Mutations in an antibody Fv designed against mitochondrial protein preY

The target was the eukaryotic mitochondrial protein preY: MVKGGGLMKQVVFNKSLLQYLACPLSKEPLRYCEKSQELVSDAIGVAYPIIDGIPCLKPMRGRIIDSSKAEPSSAK

The starting Fv, with heavy chain (HC) and light chain (LC) each numbered sequentially, was: VH: QVQLQQSGAELVRPGTSVKVSCKASGYDFAASRMEWIKQRPGQGLEWIGVILAGLDKINYNEKFRVKATLTADKSSSTAYMQLSSLTSDDSAVYFCARYPFDYWGQGTLVTVSA VL: DIVMTQAAPSVPVTPGESVSISCRSSKSLQYDNDPAYLFWFLQRPGQSPQVLIYRTSNRFSGVPDRFSGSGSGTAFTLRISRVEAEDVGVYYCMQGDEGPYTFGSGTRLEIK

A model of the two together, with the target as the first chain:
């Protein structure tokens, strides 16, 4: 890692952890999507972000899979 | 064992509103998505939107964003769709379905009579 | 919106024959290296749609193995081998990769 002179390498999610993780809503196994940096619950079509190698598995962080990607301002 | 039971047929006048219910049983409603689909007579299927019931997260087909309002009541395991400002174009069968579309309600016929 | 095109509005078939039903998307359906969220449904007269295939090629539980799905990118196929009388109805594809989810216009399978 080159400090101060270039881009710092991001912490990469450890794929071996998948076997210990489950969707916080469906309780089913999760699938790793490296390109989008998400853990996907195929059972309910919901994706959870991975930030700096750390899965954000709070139910409220679940994004309904529809490719629009932008977090909508809440429909209030 | 999984069942989605929809409310009965509605005959309504233009300009009014209607609320269709979809009562779920046999699975964890709060941990699941509920989809709503429109089918006009002799025509194909249109996706209206989805509610992630436990979180009240909702995505609409933009075509229906003003027409339809999706809600869910976790305590009764019931999803609702309200259709507002009804016109004859809203006459259709409306389905609820749970993701991944493996169980569907029986459909609710809404007829808007001029 | 992604347009799903089923070019054949109907397909006549003799029981025991095999048929393929095509579905094309106006945009590539790809989410990472995984199969597209592409579904196939059968709707028999007076009934709710019934899922046959999810995620392009996965048969739903209880669906006979004579139904198979395939495809990637913009081109998808449902193959029905040894068609039976109970297979008649309208077949729809649907993409669930990008909102709004969109259905094809349907292909009616009819006995000759």
């Amino acid at each position: 890692m080159v400090k101060g002179g270039g881009l710092m390498k991001q912490v990469v999610f450890n794929k071996s952890l998948l076997q210990y993780l489950a969707c916080p809503l469906s309780k089913e196994p999760l699938r790793y999507c490296e390109k989008s940096q998400e853990l996907v619950s195929d059972a309910i079509g919901v994706a959870y972000p991975i930030i700096d190698g750390i899965p954000c598995l709070k139910p409220m962080r679940g994004r309904i899979i529809d490719s629009s990607k932008a977090e909508p301002s809440s429909a209030k | 064992q999984v069942q989605l039971q929809q409310s009965g047929a509605e005959l309504v006048r233009p300009g009014t509103s209607v609320k269709v219910s979809c009562k779920a049983s046999g699975y964890d409603f709060a941990a699941s998505r509920m989809e709503w689909i429109k089918q006009r007579p002799g025509q194909g299927l249109e996706w209206i939107g989805v509610i992630l019931a436990g979180l009240d997260k909702i995505n609409y087909n933009e075509k229906f964003r003003v027409k339809a309002t999706l809600t869910a009541d976790k305590s009764s395991s019931t999803a609702y769709m309200q259709l507002s400002s009804l016109t004859s174009d809203d006459s259709a069968v409306y389905f609820c379905a749970r993701y991944p579309f493996d169980y569907w309600g029986q459909g609710t016929l809404v007829t808007v009579s001029a | 919106d992604i347009v799903m095109t089923q070019a054949a509005p109907s397909v006549p078939v003799t029981p025991g024959e095999s048929v393929s039903i095509s579905c094309r998307s106006s945009k590539s359906l790809q989410y990472d290296n995984d199969p597209a969220y592409l579904f196939w449904f059968l709707q028999r007269p007076g009934q709710s749609p019934q899922v046959l295939i999810y995620r392009t090629s996965n048969r739903f539980s209880g669906v006979p193995d004579r139904f198979s799905g395939s495809g990637s990118g913009t081109a998808f196929t449902l193959r029905i081998s040894r068609v039976e009388a109970e297979d008649v109805g309208v077949y729809y594809c649907m993409q669930g990769d990008e909102g709004p989810y969109t259905f094809g216009s349907g292909t009616r399978l009819e006995i000759k």

All structures and outcomes here were computed, and none was measured in an experiment.

The first variant was HC N59E + HC Y99A. HC N59 in CDR-H2 had hydrogen-bonded to target D66, and HC Y99 in CDR-H3 had rested on target A43, I44 and G45. The modelled interface deteriorated, and no reliable pose emerged. Losing the ring probably uncovered a nonpolar patch, while glutamate may have repelled target D66.

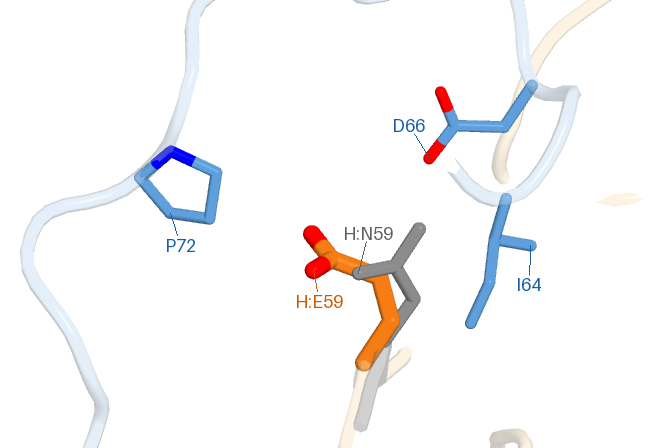
HC N59E laid onto the earlier pose near target I64, D66 and P72, with the old side chain gray, the new one orange and target residues blue. Dashes in these pictures mark polar contacts in a single prediction; some don't hold up in repeat predictions, and the text doesn't count them.

LC N33D + LC P35K changed two CDR-L1 residues that had no consistent target contact. The pair was predicted to strengthen binding and became the best design so far. LC D33 lay against target K35, plausibly a favorable charge match, while LC K35 stayed clear of the target. Elsewhere, HC L52 gained target V46, and HC N59 lost its hydrogen bond.

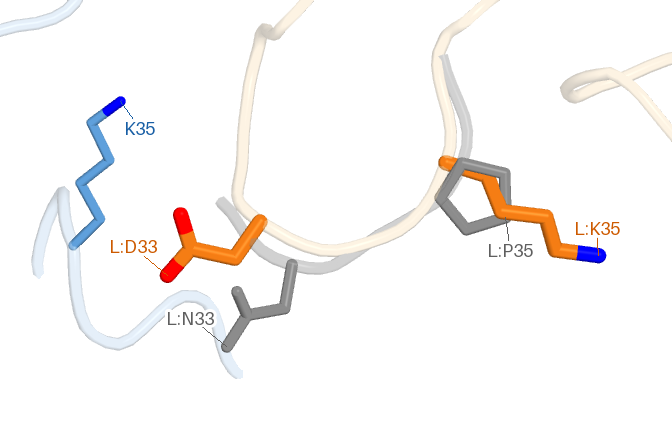
LC N33D + LC P35K beside target K35.

In HC G54A + LC D32S, the CDR-H2 glycine had made no lasting contact, and the CDR-L1 aspartate had formed a salt bridge with target R31. Predicted binding was essentially unchanged, so neither mutation was kept. HC A54 grazed target L25, and LC S32 brushed target R31 and C33. Regained hydrogen bonds to target D66 may have offset the missing salt bridge.

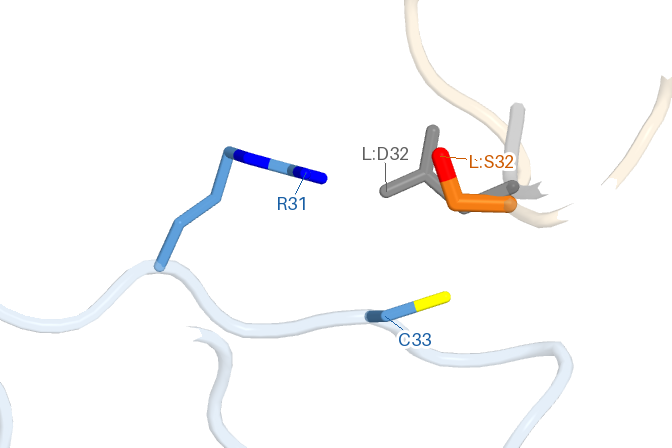
LC D32S near target R31 and C33.

HC K57Y + LC D32S + LC D34Q replaced a CDR-H2 lysine that hydrogen-bonded to the backbone of target M60 and G62, along with two aspartates near target R31, one bridging to it and one just reaching it. This was predicted to impair binding severely, and the complex could not be placed reliably. Removing both acids beside an arginine was one possible cause.

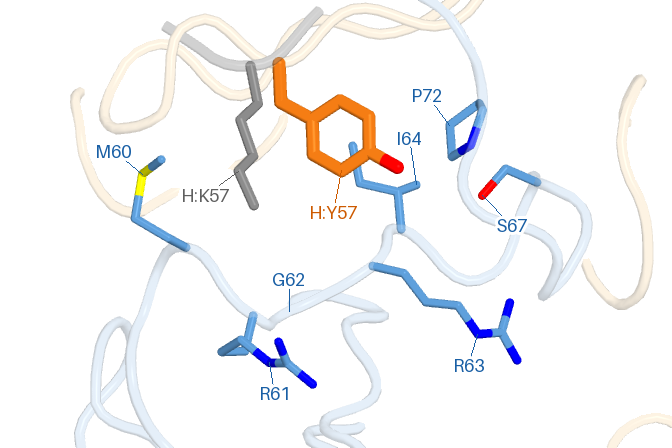
HC K57Y with target M60, G62, I64 and nearby residues.

Next came HC N59I + HC P100V. The asparagine had leaned on target I64, and the CDR-H3 proline had lightly touched target A43. The modelled interface deteriorated sharply, leaving no dependable pose. The small contacts at stake did not explain this, though losing proline may have altered the loop's shape.

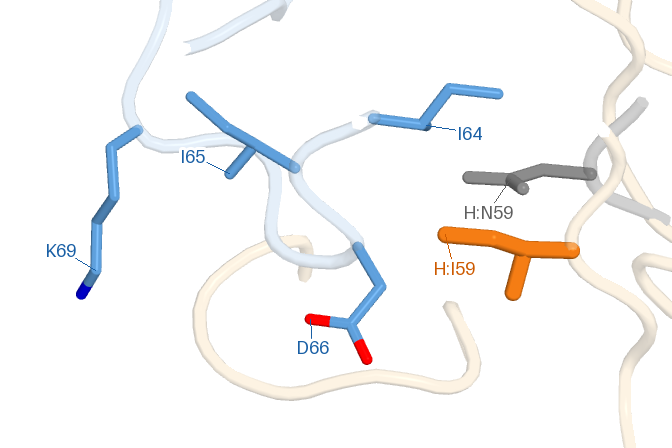
HC N59I near target I64, I65 and D66.

LC D32I + LC R55V removed two salt bridges, from LC D32 to target R31 and from LC R55 in CDR-L2 to target D42. The arginine had also sat near the like charge of target R31. These mutations were expected to hurt. The pose shifted, with LC I32 against target C33 and V40, LC V55 out of contact, and LC Y31 no longer bonded to target E38. New packing and replacement salt bridges from LC D33 and LC D34 apparently failed to compensate.

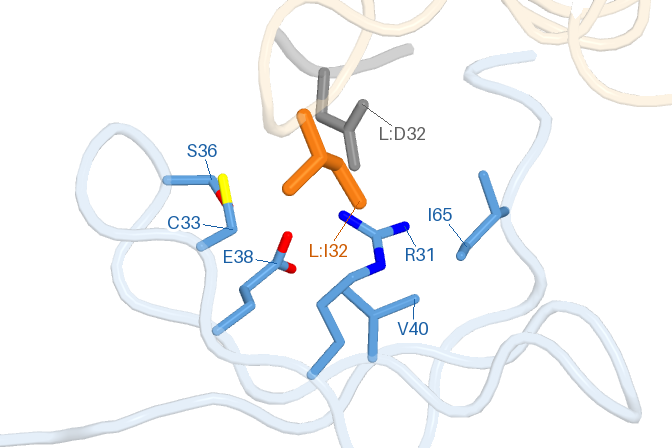
LC D32I among target R31, C33, E38 and V40.

Another variant combined HC R33Q + LC D32F + LC Y101W. HC R33 in CDR-H1 had contacted target I44 and hydrogen-bonded to the target G45 backbone, LC D32 had paired with target R31, and LC Y101 in CDR-L3 had bonded to the target I65 backbone. Binding was predicted to weaken greatly, with no trustworthy pose. Disturbing polar anchors on both chains may have been too much.

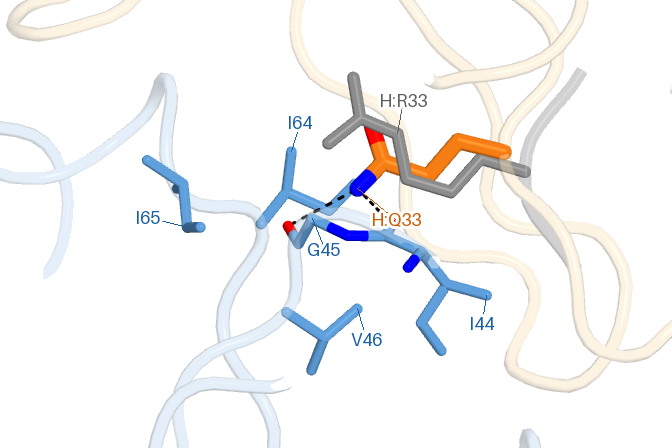
HC R33Q near target I44, G45 and I64.

HC L55V + LC Y101W shortened a CDR-H2 leucine that covered target P59 and M60, and enlarged the tyrosine bonded to target I65. The modelled interface held about level, and the pair was set aside. HC V55 retained target P59, while LC W101 settled against target D66. Tryptophan thus seemed tolerable here, and the tyrosine's hydrogen bond dispensable.

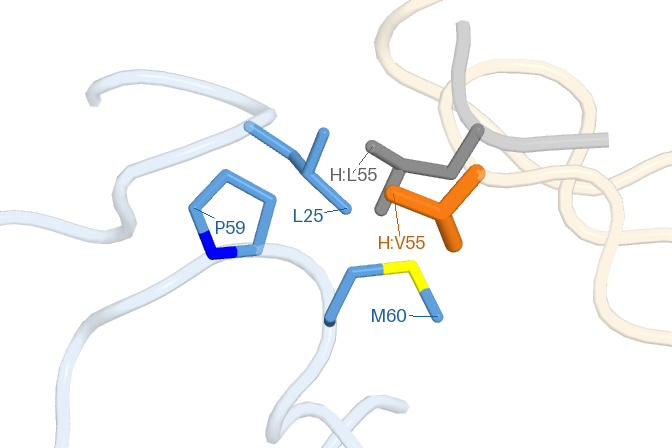
HC L55V with target L25, P59 and M60.

In HC N59D + LC D34E, the asparagine had been resting on target I64 and the aspartate skimming target R31. The variant was predicted to impair binding. HC D59 sat close to target D66, and LC E34 found no stable partner. Repulsion between the two aspartates was a likely contributor, consistent with the earlier glutamate variant.

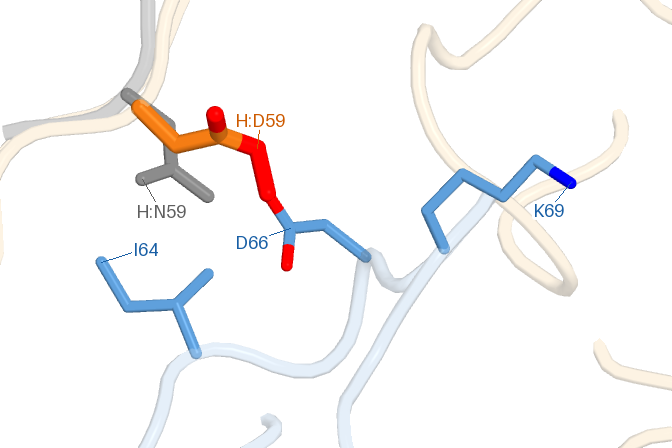
HC N59D near target I64, D66 and K69.

HC L55F + LC Y101W again replaced the leucine on target P59 and M60 and the tyrosine bonded to target I65. Here the modelled interface deteriorated. HC F55 contacted target L25 and P59, LC W101 met target D66, and HC L52 lost target V46. Only HC position 55 distinguished this from the valine variant, suggesting that the ring was too bulky for the site.

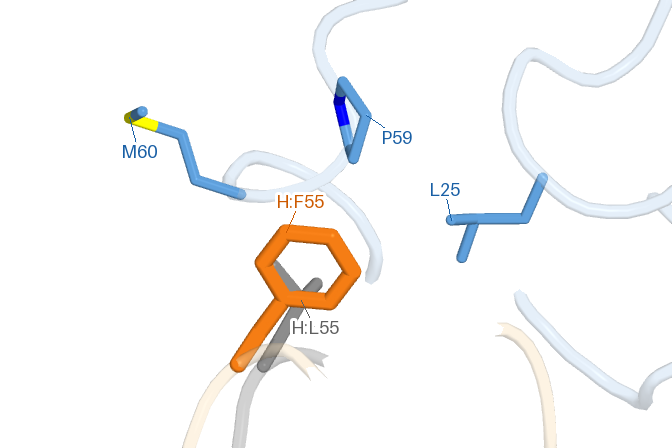
HC L55F with target L25, P59 and M60.

HC L52W + HC K57Y put two aromatics into CDR-H2, where the leucine had nestled against target L25, V46 and I64 and the lysine had bonded to the backbone of target M60 and G62. This was expected to hurt badly, and no credible pose was found. Tryptophan may have overfilled the hydrophobic patch, although the tyrosine's share was unresolved.

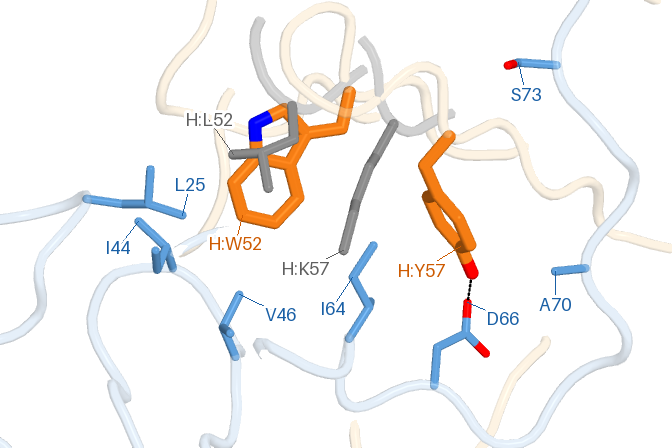
HC L52W + HC K57Y near target L25, I44, V46 and I64.

HC K57Y + LC S57T + LC Y101L replaced the same lysine, a CDR-L2 serine with no regular contact, and the tyrosine bonded to target I65. The modelled interface improved, making this the best design so far. HC Y57 lay on target I64, LC L101 met target D66, and LC T57 remained off the target. HC R33 also gained packing on target I64 and a salt bridge with target D66. Those additions plausibly outweighed the lost backbone bonds, and the earlier setbacks with HC K57Y probably depended on its companion mutations.

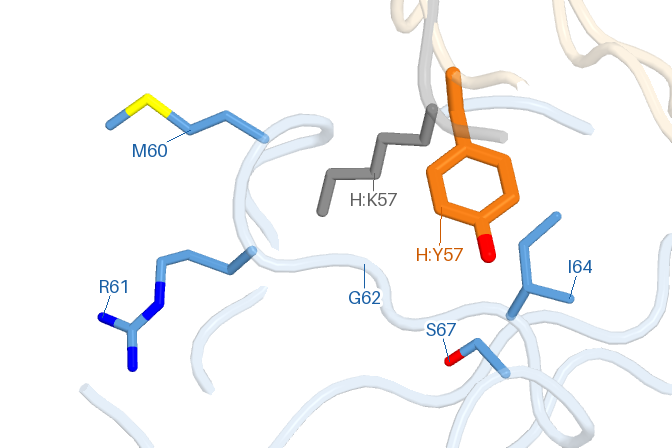
HC K57Y with target M60, G62 and I64.

HC Y57V + HC P100E exchanged the tyrosine now on target I64 and the proline at the edge of target D42 and A43. The prediction was for much weaker binding, without a reliable pose. Valine may have been too short to reach target I64, while glutamate could have repelled target D42 or distorted CDR-H3.

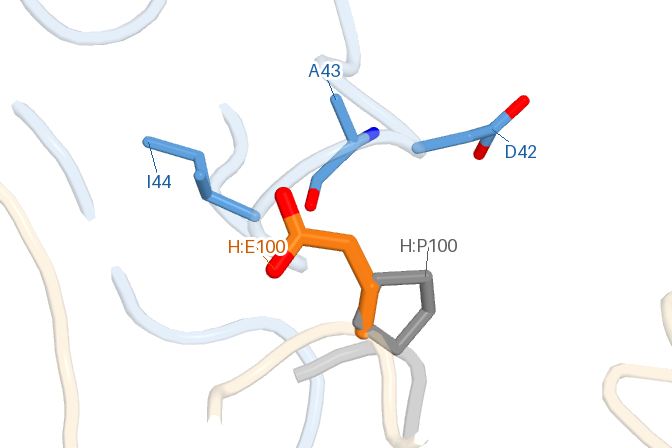
HC P100E laid onto the earlier pose near target D42, A43 and I44.

With HC L52F + HC G54A, the leucine had by then been packing only on target I64, and the glycine had no steady partner. The pair was predicted to improve binding and was adopted as the best design so far. HC F52 spanned target L25, I44, V46 and I64, while HC A54 grazed target L25. Fuller coverage of this hydrophobic patch was the likely reason, although phenylalanine was never tested alone.

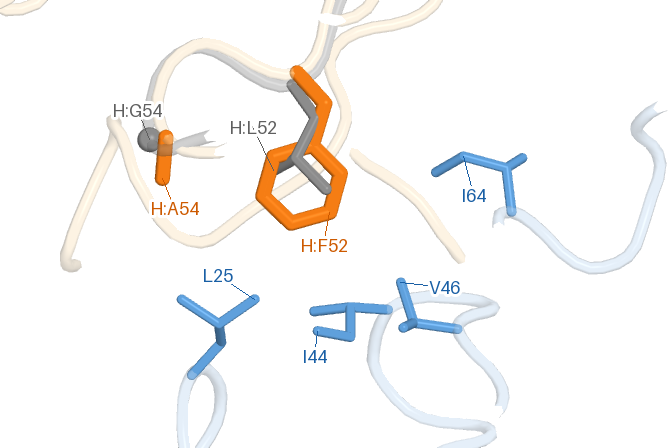
HC L52F + HC G54A with target L25, I44, V46 and I64.

HC I58T + LC G96H altered a CDR-H2 isoleucine in faint contact with target S74 and a CDR-L3 glycine just touching target I65 and D66. Binding was predicted to weaken markedly. HC T58 made no lasting contact, and LC H96 pressed on target I65. LC Y31 lost target C33, and LC D33 lost its salt bridge with target K35, so the histidine may have crowded CDR-L1.

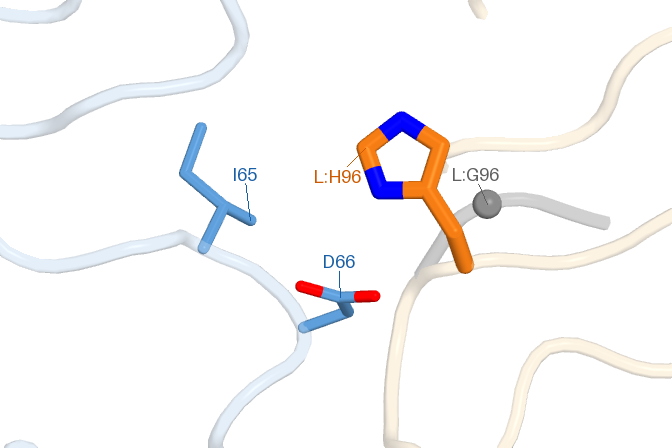
LC G96H near target I65 and D66.

The best design overall carried HC L52F + HC G54A + HC K57Y + LC N33D + LC P35K + LC S57T + LC Y101L. It was predicted to bind far better than the start, with moderate confidence in the modelled interface.

Its sequence was: VH: QVQLQQSGAELVRPGTSVKVSCKASGYDFAASRMEWIKQRPGQGLEWIGVIFAALDYINYNEKFRVKATLTADKSSSTAYMQLSSLTSDDSAVYFCARYPFDYWGQGTLVTVSA VL: DIVMTQAAPSVPVTPGESVSISCRSSKSLQYDDDKAYLFWFLQRPGQSPQVLIYRTTNRFSGVPDRFSGSGSGTAFTLRISRVEAEDVGVYYCMQGDEGPLTFGSGTRLEIK

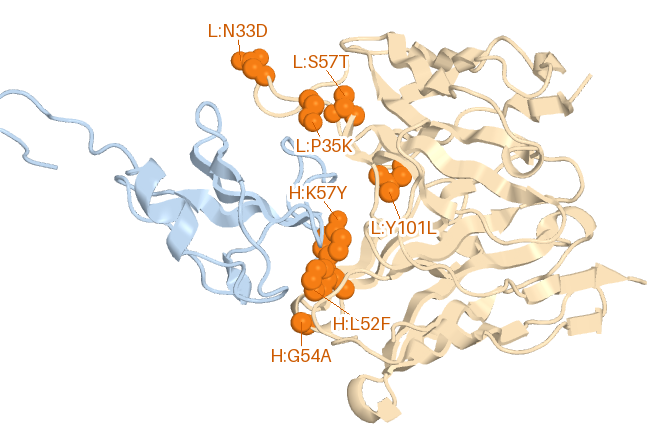
The whole final complex, with the target pale blue, the binder pale orange and side chains that differ from the start as orange spheres.

The predictions favored nonpolar coverage of target L25, I44, V46, P59 and I64, provided by phenylalanine at HC 52, a modest aliphatic residue at HC 55, and tyrosines at HC 57 and HC 99. Target G45 and D66 were engaged by HC R33, with LC G99 and LC L101 also meeting target D66. The charged surface suited aspartates at LC 32 to 34 around target R31 and K35, arginine at LC 55 opposite target D42, and tyrosines at LC 31 and LC 37 for hydrogen bonds.

They disfavored acids or isoleucine at HC 59, tryptophan at HC 52, phenylalanine at HC 55, histidine at LC 96, replacing HC P100, and stripping several polar anchors at once. Because mutations always came in combination, most of these preferences remained inferences.